Designing a minibinder for ribonuclease VapC

The target is ribonuclease VapC, from Archaea.

Target sequence: MIAVDSNIWIYYLDPTTEEHEKVKSELERVILSEEILTSTIIWMEVSHYLFKVSRLPRGELGGMIKKLLRLSTLRVADFDFAMLNESLDMLSERYRGRIGGRDATILAMMQDFGVKRIMTHDKGFKGLGLEVIDPV

Starting binder: QREERRKAALKLKAEQEKADEEARRRVAEYRKARKDGDGDDDEVEEAEDRLSKALFRAIELRIKLFRVLAREVRDA

Predicted complex (target, then binder):
């Protein structure tokens, strides 16, 4: 199981990004080989981007995103009060001063699921004891 | 059955690649319309509408391809 960050999803879905081709190749390989860990917070970020970037047909886009997130290949973690508390521990103690709040939510999710591998273009995950896969 | 899913994925991949190319072309057209600076809001709006349609189609086909690829892992 590998965590996939919002920037990877954005680059995968939007072919007009410079990063698209490199991300597409790596994410398609991962889809064929293992389960993907993602979250409700990550997909709010992805959705926010998609609803702003092109004035897409919003009802149809929302429906397509919901269908995608129902795939059993995707493990979609909820962000509840327990996860918030773990995220605050990441910010205040374990990774004090090294990460932002968004990154803390991902690290807390990964800890809960026992996942140590992440695909992301965010360099802030490097040096945290994780396997960081940056396809860009 | 595996062969049918593989054939469907290859066909979707080809369609998806065409849609990506169209979206990139429409982005270039939109950027040019904005950069020319004539203040022709109708031309910019038309270019944005064409971009939105092309990008929607590219995203739609990519989600369909993702769903087909995910099923291959589970049914293999």
């Amino acid at each position: 199981m590998i965590a996939v960050d919002s920037n990877i999803w954005i680059y995968y879905l939007d072919p007009t990004t410079e990063e698209h081709e490199k991300v597409k190749s790596e994410l398609e390989r991962v889809i064929l080989s293992e389960e993907i860990l993602t979250s409700t917070i990550i997909w709010m970020e992805v959705s926010h981007y998609l609803f702003k970037v092109s004035r897409l047909p919003r009802g149809e886009l929302g429906g397509m995103i919901k269908k995608l997130l129902r795939l059993s290949t995707l493990r979609v973690a909820d962000f509840d009060f327990a996860m918030l508390n773990e995220s605050l521990d990441m910010l205040s103690e374990r990774y004090r001063g090294r990460i932002g709040g968004r990154d803390a939510t991902i690290l807390a999710m990964m800890q809960d699921f026992g996942v140590k591998r992440i695909m992301t273009h965010d360099k802030g995950f490097k040096g945290l004891g994780l396997e960081v896969i940056d396809p860009v | 059955q595996r062969e049918e899913r593989r054939k469907a994925a290859l066909k979707l991949k080809a369609e998806q690649e065409k849609a990506d190319e169209e979206a990139r072309r429409r982005v270039a057209e939109y950027r040019k319309a904005r950069k020319d600076g004539d203040g022709d809001d109708d031309e910019v709006e038309e270019a944005e509408d064409r971009l939105s349609k092309a990008l929607f189609r590219a995203i739609e086909l990519r989600i369909k391809l993702f769903r087909v690829l995910a099923r291959e892992v589970r049914d293999a």

All structures and binding effects here are computed predictions that only experiments could confirm.

1. Does E48Q+A58W reduce the binder's affinity for the target? Yes, predicted affinity falls sharply, and the starting design remains the current lead. Originally, binder E48 forms a salt bridge with target R55, and binder A58, also on helix 2, rests against target P15. The variant cannot be placed reliably on the target. Glutamine removes a charge and tryptophan may be too bulky for alanine's space, so either could be responsible.

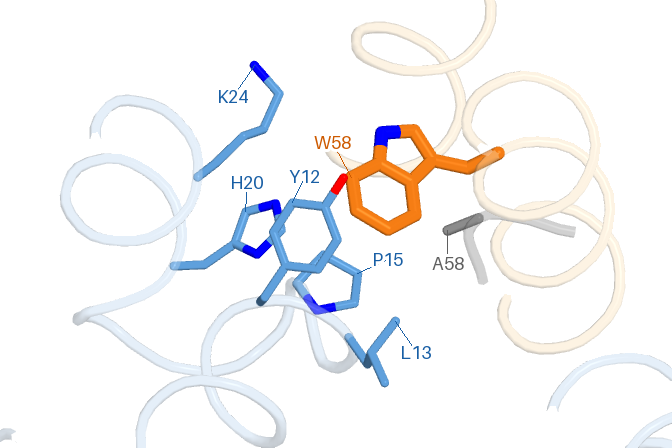
A58W near target Y12, L13, P15 and H20, with the old side chain gray, the new one orange and target residues blue. Each close-up shows one of several predicted models, with close polar atoms joined by dashes; some don't hold up in repeat predictions, and the text doesn't count them.

2. Would R24N+I63L+V73I strengthen the binder's grip? No, the modelled grip weakens, and the changes are dropped. On helix 1, binder N24 trades a salt bridge with target E21 for a hydrogen bond to the backbone of target P15 and contact with T16. On helix 2, L63 adds target L13 and I73 adds target I31. Binder D20, however, loses its hydrogen bond to target H20, and the lost polar pairings may outweigh the extra packing.

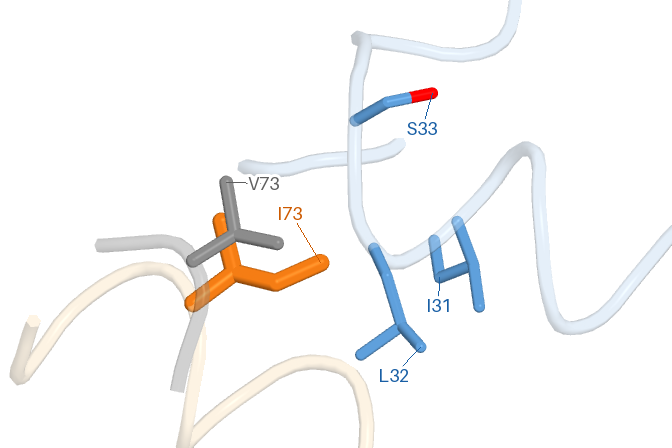
V73I beside target I31, L32 and S33.

3. Can the V73L+R74E variant out-bind the current lead? Yes, it is predicted to, and it becomes the current lead. Near the end of helix 2, valine touches only target L32, whereas leucine also reaches S33, E34 and T73. Binder E74 keeps arginine's hydrogen bond to target S72 and now leans on target T73. Wider coverage of these loops may help, though neither change is tested alone.

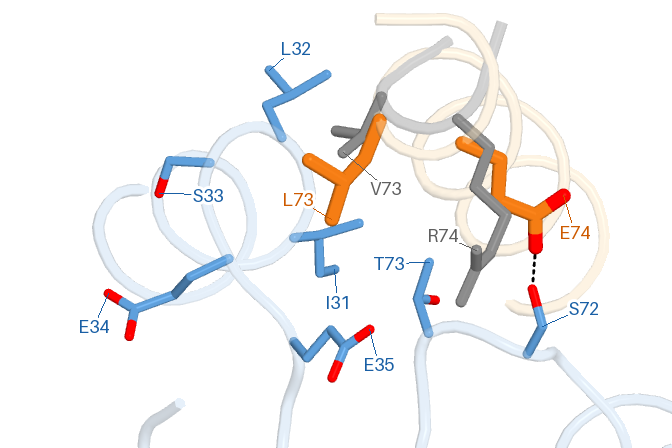
V73L+R74E with target L32, S33, E34, S72 and T73.

4. Would ordering F56M+I59L+E60D give me a better binder than I have now? No, a much worse one is expected, so the lead stands. Midway along helix 2, M56 loses phenylalanine's contact with target L56, L59 settles against target L56 and M64, and D60 still meets target M64. Binder D49 and S52 also lose their bonds to target R55, suggesting that reshaping this hydrophobic patch disturbs its polar neighbors.

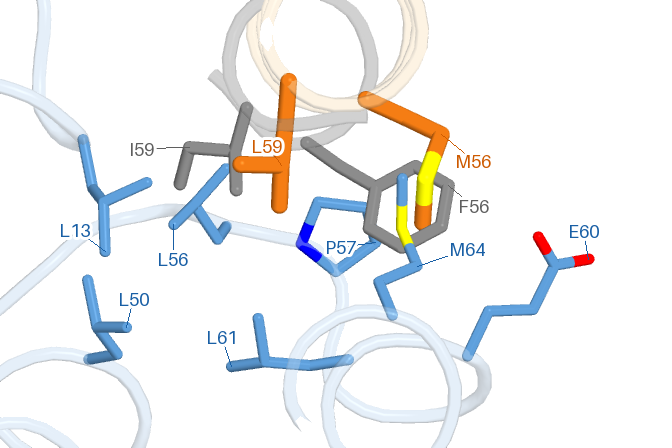
F56M+I59L among target L56, P57, E60 and M64.

5. Does V27Y+L55K+E74T lower affinity for the target? No, computed affinity seems steady, and the lead is unchanged. On helix 1, Y27 touches target T16 as valine does. Binder K55 swaps packing against target P15 for a salt bridge with target D14 and a hydrogen bond to T16, while binder T74 gives up the hydrogen bond to target S72. The gains and losses may cancel.

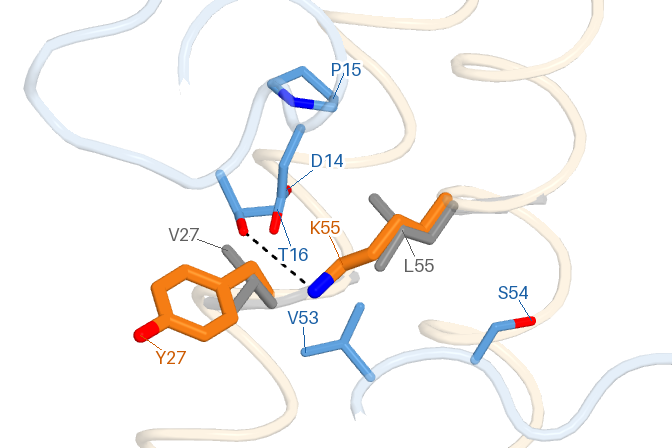
V27Y+L55K near target D14, P15, T16 and V53.

6. Would E48R+E60K+L73A tighten the binder's hold? No, predicted binding stays roughly where it is, and nothing carries forward. Binder R48 still touches target R55, now bringing like charges together, but adds a hydrogen bond to the backbone of target K52. Binder K60 gains a salt bridge with the target's E60, while binder A73 retains only target L32. The new bonds may offset the repulsion and reduced packing.

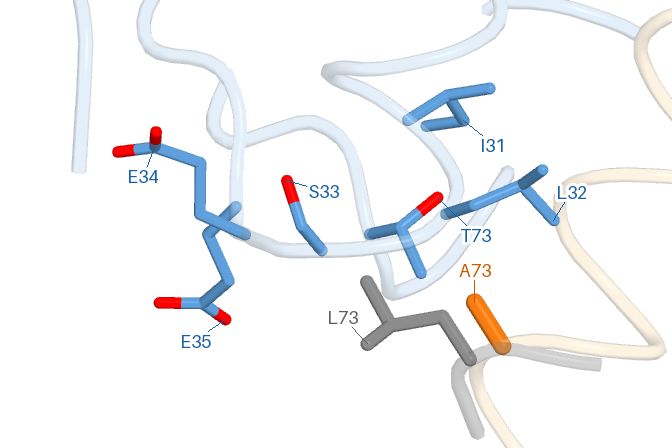
L73A beside target L32, S33, E34 and T73.

7. Can R67I+A70G+L73A bind more tightly than the current lead? No, it ties in the prediction and is set aside. On helix 2, position 67 shifts from target L71 to target K67 and L68, G70 only grazes the surface as alanine does, and A73 again keeps just target L32. A second tie with alanine suggests that leucine's wider reach is not essential, although the accompanying changes could compensate.

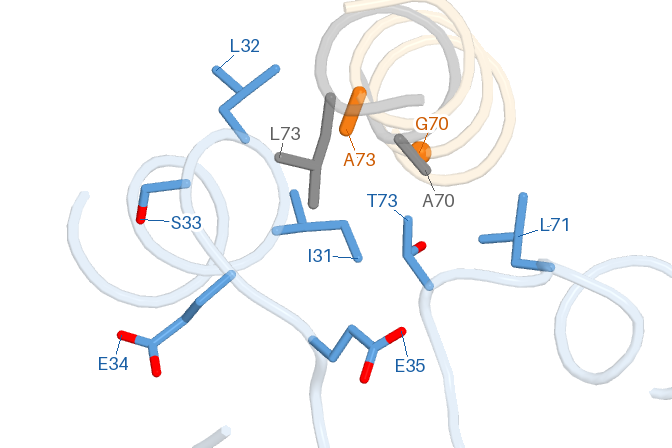
A70G+L73A with target I31, L32, L71 and T73.

8. Would I get a better binder by ordering S52A+F56L+L69K? No, the prediction is far worse, and the lead stays. No dependable bound arrangement emerges, so only the old contacts offer clues. Binder A52 lacks the hydroxyl that can bond to the backbone of target R55, and binder L56 offers less surface than phenylalanine to target P57 and M64. Binder K69 puts a charge where leucine meets target E28 and L32.

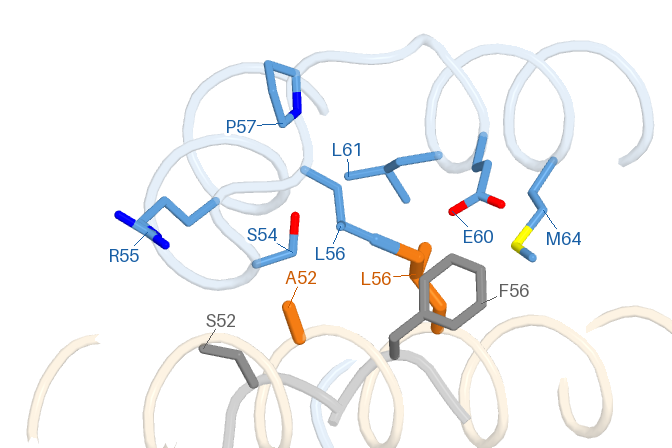
S52A+F56L near target R55, L56, P57 and M64.

9. Does R31E+F56Y+I59L cost the binder affinity? Yes, modelled affinity decreases, and the variant is discarded. Position 31 on helix 1 goes from brushing target T16 to having no steady partner. Binder Y56 loses target L56, while binder L59 presses closer to target L13, L56 and M64. As in step 4, which also alters position 56 and includes I59L, the salt bridge from binder D49 to target R55 disappears, hinting at a shared cause.

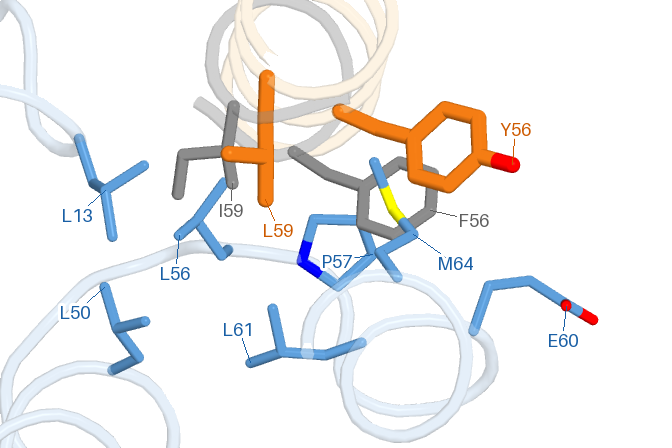
F56Y+I59L among target L13, L56, P57 and M64.

10. Would F56R+R67Y+E74D give the binder a firmer grip? No, the predicted grip loosens, so the lead holds. Binder R56 keeps target L56 but loses P57, E60 and M64. Binder Y67 adds target K67, and binder D74 preserves the hydrogen bond to target S72 while leaving T73. Replacing a well-packed ring with a flexible, charged chain is a plausible source of the loss.

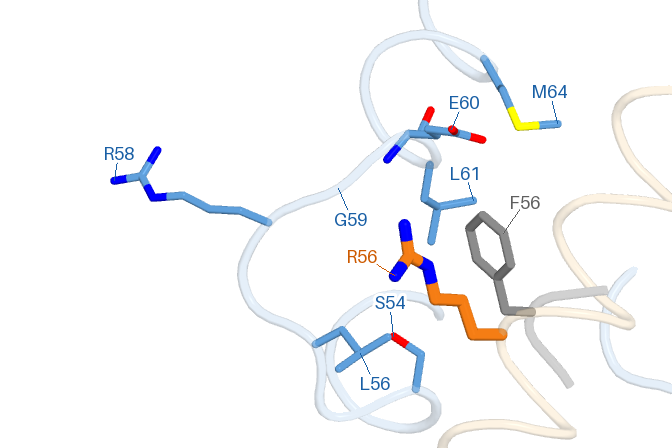
F56R with target L56, E60, L61 and M64.

11. Can the E45Q+F56N variant out-bind the current lead? No, it is computed to fall far short and is not kept. On helix 2, Q45 forfeits a salt bridge with target R55. Small, polar N56 bonds to target S54 but leaves target P57, E60 and M64. Binder D49 and S52 lose their bonds to target R55 too, so packing and charge pairing probably both suffer.

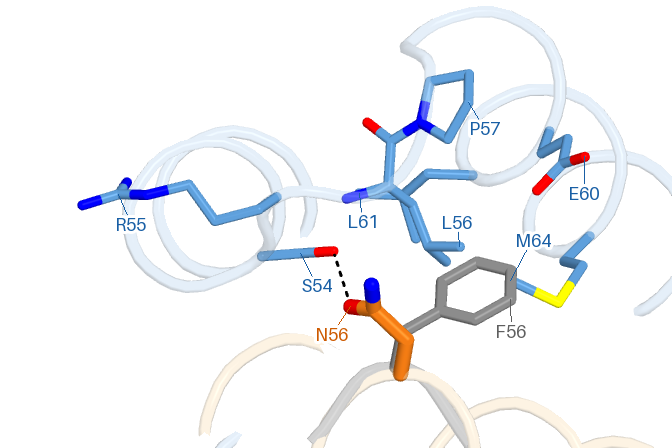
F56N beside target S54, R55, L56 and M64.

12. Would ordering E48V+R62K improve on the binder I have? No, an equivalent binder is expected, and the lead is retained. Binder V48 still lies against target R55. On helix 2, K62 keeps a backbone hydrogen bond with target Y12 and packing against Y12, L13 and H20, but lacks arginine's hydrogen bond to H20. Preserving the packing may be enough at these two positions.

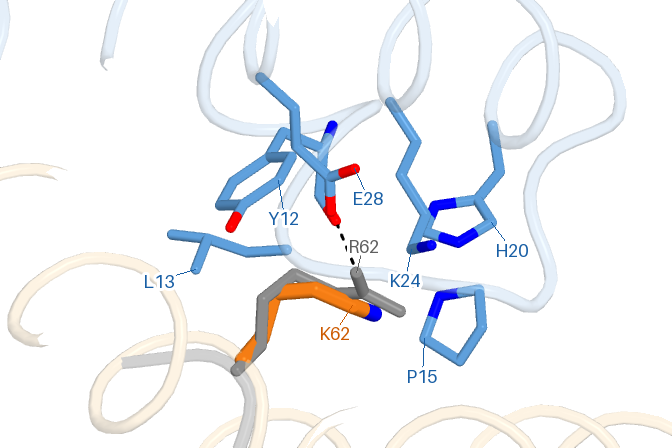
R62K near target Y12, L13, H20 and K24.

13. Does E48P+D49H+F56E reduce affinity for the target? Yes, predicted affinity drops steeply, and all three changes are rejected. The variant has no trustworthy placement, leaving the cause uncertain. Proline may distort helix 2, binder H49 removes an acidic partner for target R55, and binder E56 brings a negative charge to where phenylalanine touches the target's E60 and M64.

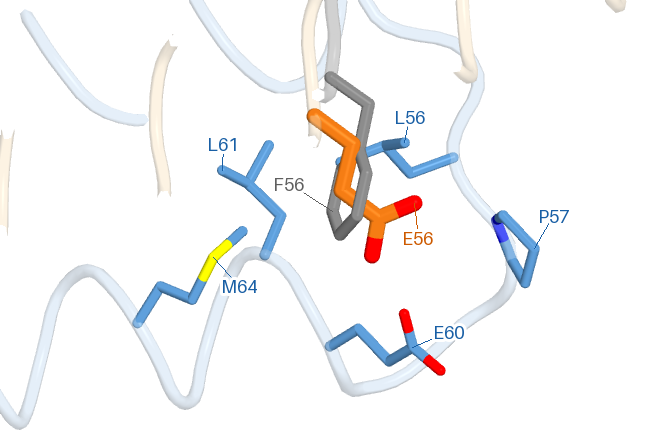
F56E among target L56, P57, E60 and M64.

14. Would V27N+L69Y+E72L strengthen how the binder grips the target? Yes, modelled binding strengthens, making this the current lead. Late in helix 2, Y69 keeps target E28 and L32 and adds I31, while L72 rests on target L32, which glutamate hardly reaches. Binder N27 stays on target T16, and binder D20 gains a salt bridge with target K24. Fuller burial of target I31 and L32 is a reasonable explanation, but the credit belongs to the set.

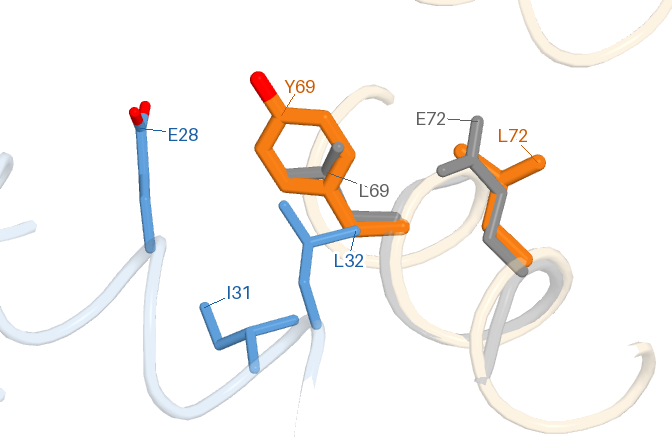
L69Y+E72L with target E28, I31 and L32.

15. Can E60K+R67M beat the current lead? No, the two tie in predicted binding, so the lead stays. Binder K60 again pairs with the target's E60. Binder M67 removes a positive charge beside target K67 and adds contact with target L68. Meanwhile, binder D20 loses its bonds to target H20 and K24, and binder E45 its bridge to target R55, which may cancel those gains.

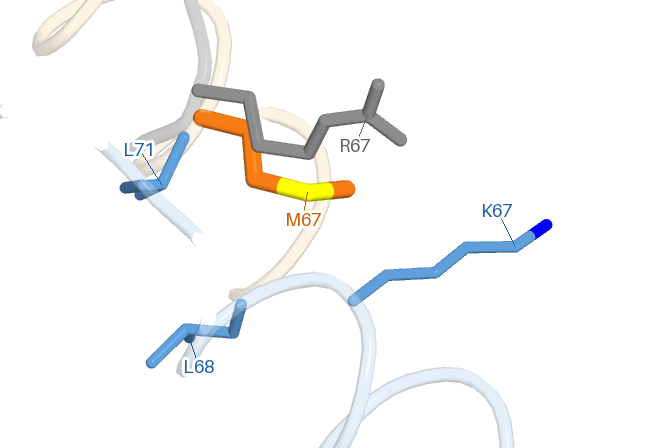
R67M beside target K67, L68 and L71.

16. Would ordering E45D+S52E+R62H get me a better binder? No, a worse one is predicted, and the changes are left behind. The shorter binder D45 loses its salt bridge with target R55, although binder E52 forms one. Binder H62 still bonds to target Y12 but no longer to H20, and binder E48 stops packing against target R55. These mixed contacts do not single out a cause.

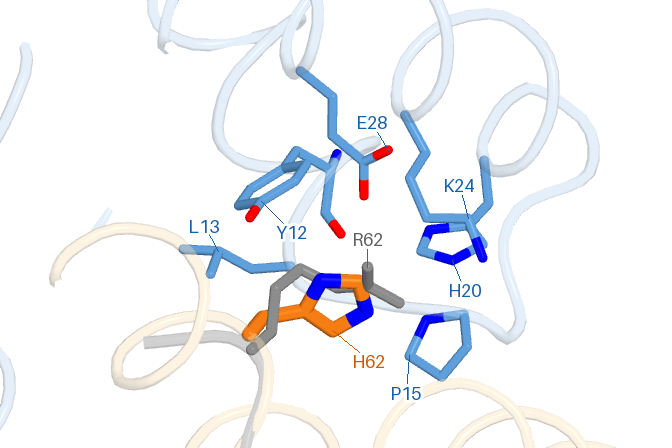
R62H near target Y12, L13, H20 and K24.

The best design comes from step 14 and carries V27N+L69Y+E72L+V73L+R74E. It is predicted to bind far better than the starting design, and its interface is modelled with confidence.

Final binder: QREERRKAALKLKAEQEKADEEARRRNAEYRKARKDGDGDDDEVEEAEDRLSKALFRAIELRIKLFRVYARLLEDA

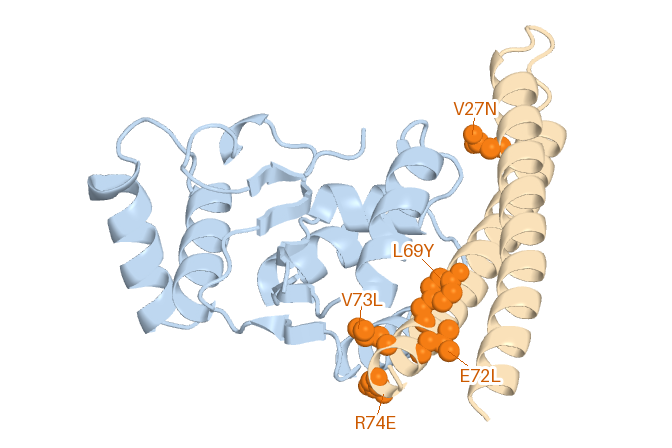
The final complex, with the target pale blue, the binder pale orange and side chains that differ from the start as orange spheres.

What does this target want from a binder? The predictions favor a long hydrophobic face on helix 2, flanked by polar partners. Binder F66, which is never varied, sits among target W9, Y12, I31, L68, L71 and L74, while binder F56 and I63 cover target M64. Toward the helix end, the favored combination has aromatic Y69 and aliphatic L72 and L73 around target L32, with binder E74 hydrogen bonding to target S72.

At the other end, the predictions favor acidic binder residues around target R55, especially D49, with E45 and E48 nearby. Position 48 is more forgiving, since valine and arginine both appear in ties. Binder position 62 suits a long arginine or lysine lying against target Y12 and L13. On helix 1, K13, D20 and R24 supply opposite charges for target E28, K24 and E21, respectively.

The main thing to avoid is replacing binder F56: every variant that does so is predicted to bind worse, although each carries other changes too. Losing the bridge from binder D49 to target R55 also accompanies weaker predicted binding. Tryptophan at binder position 58, leucine at 59 and proline at 48 deserve caution, as they appear only in losing combinations.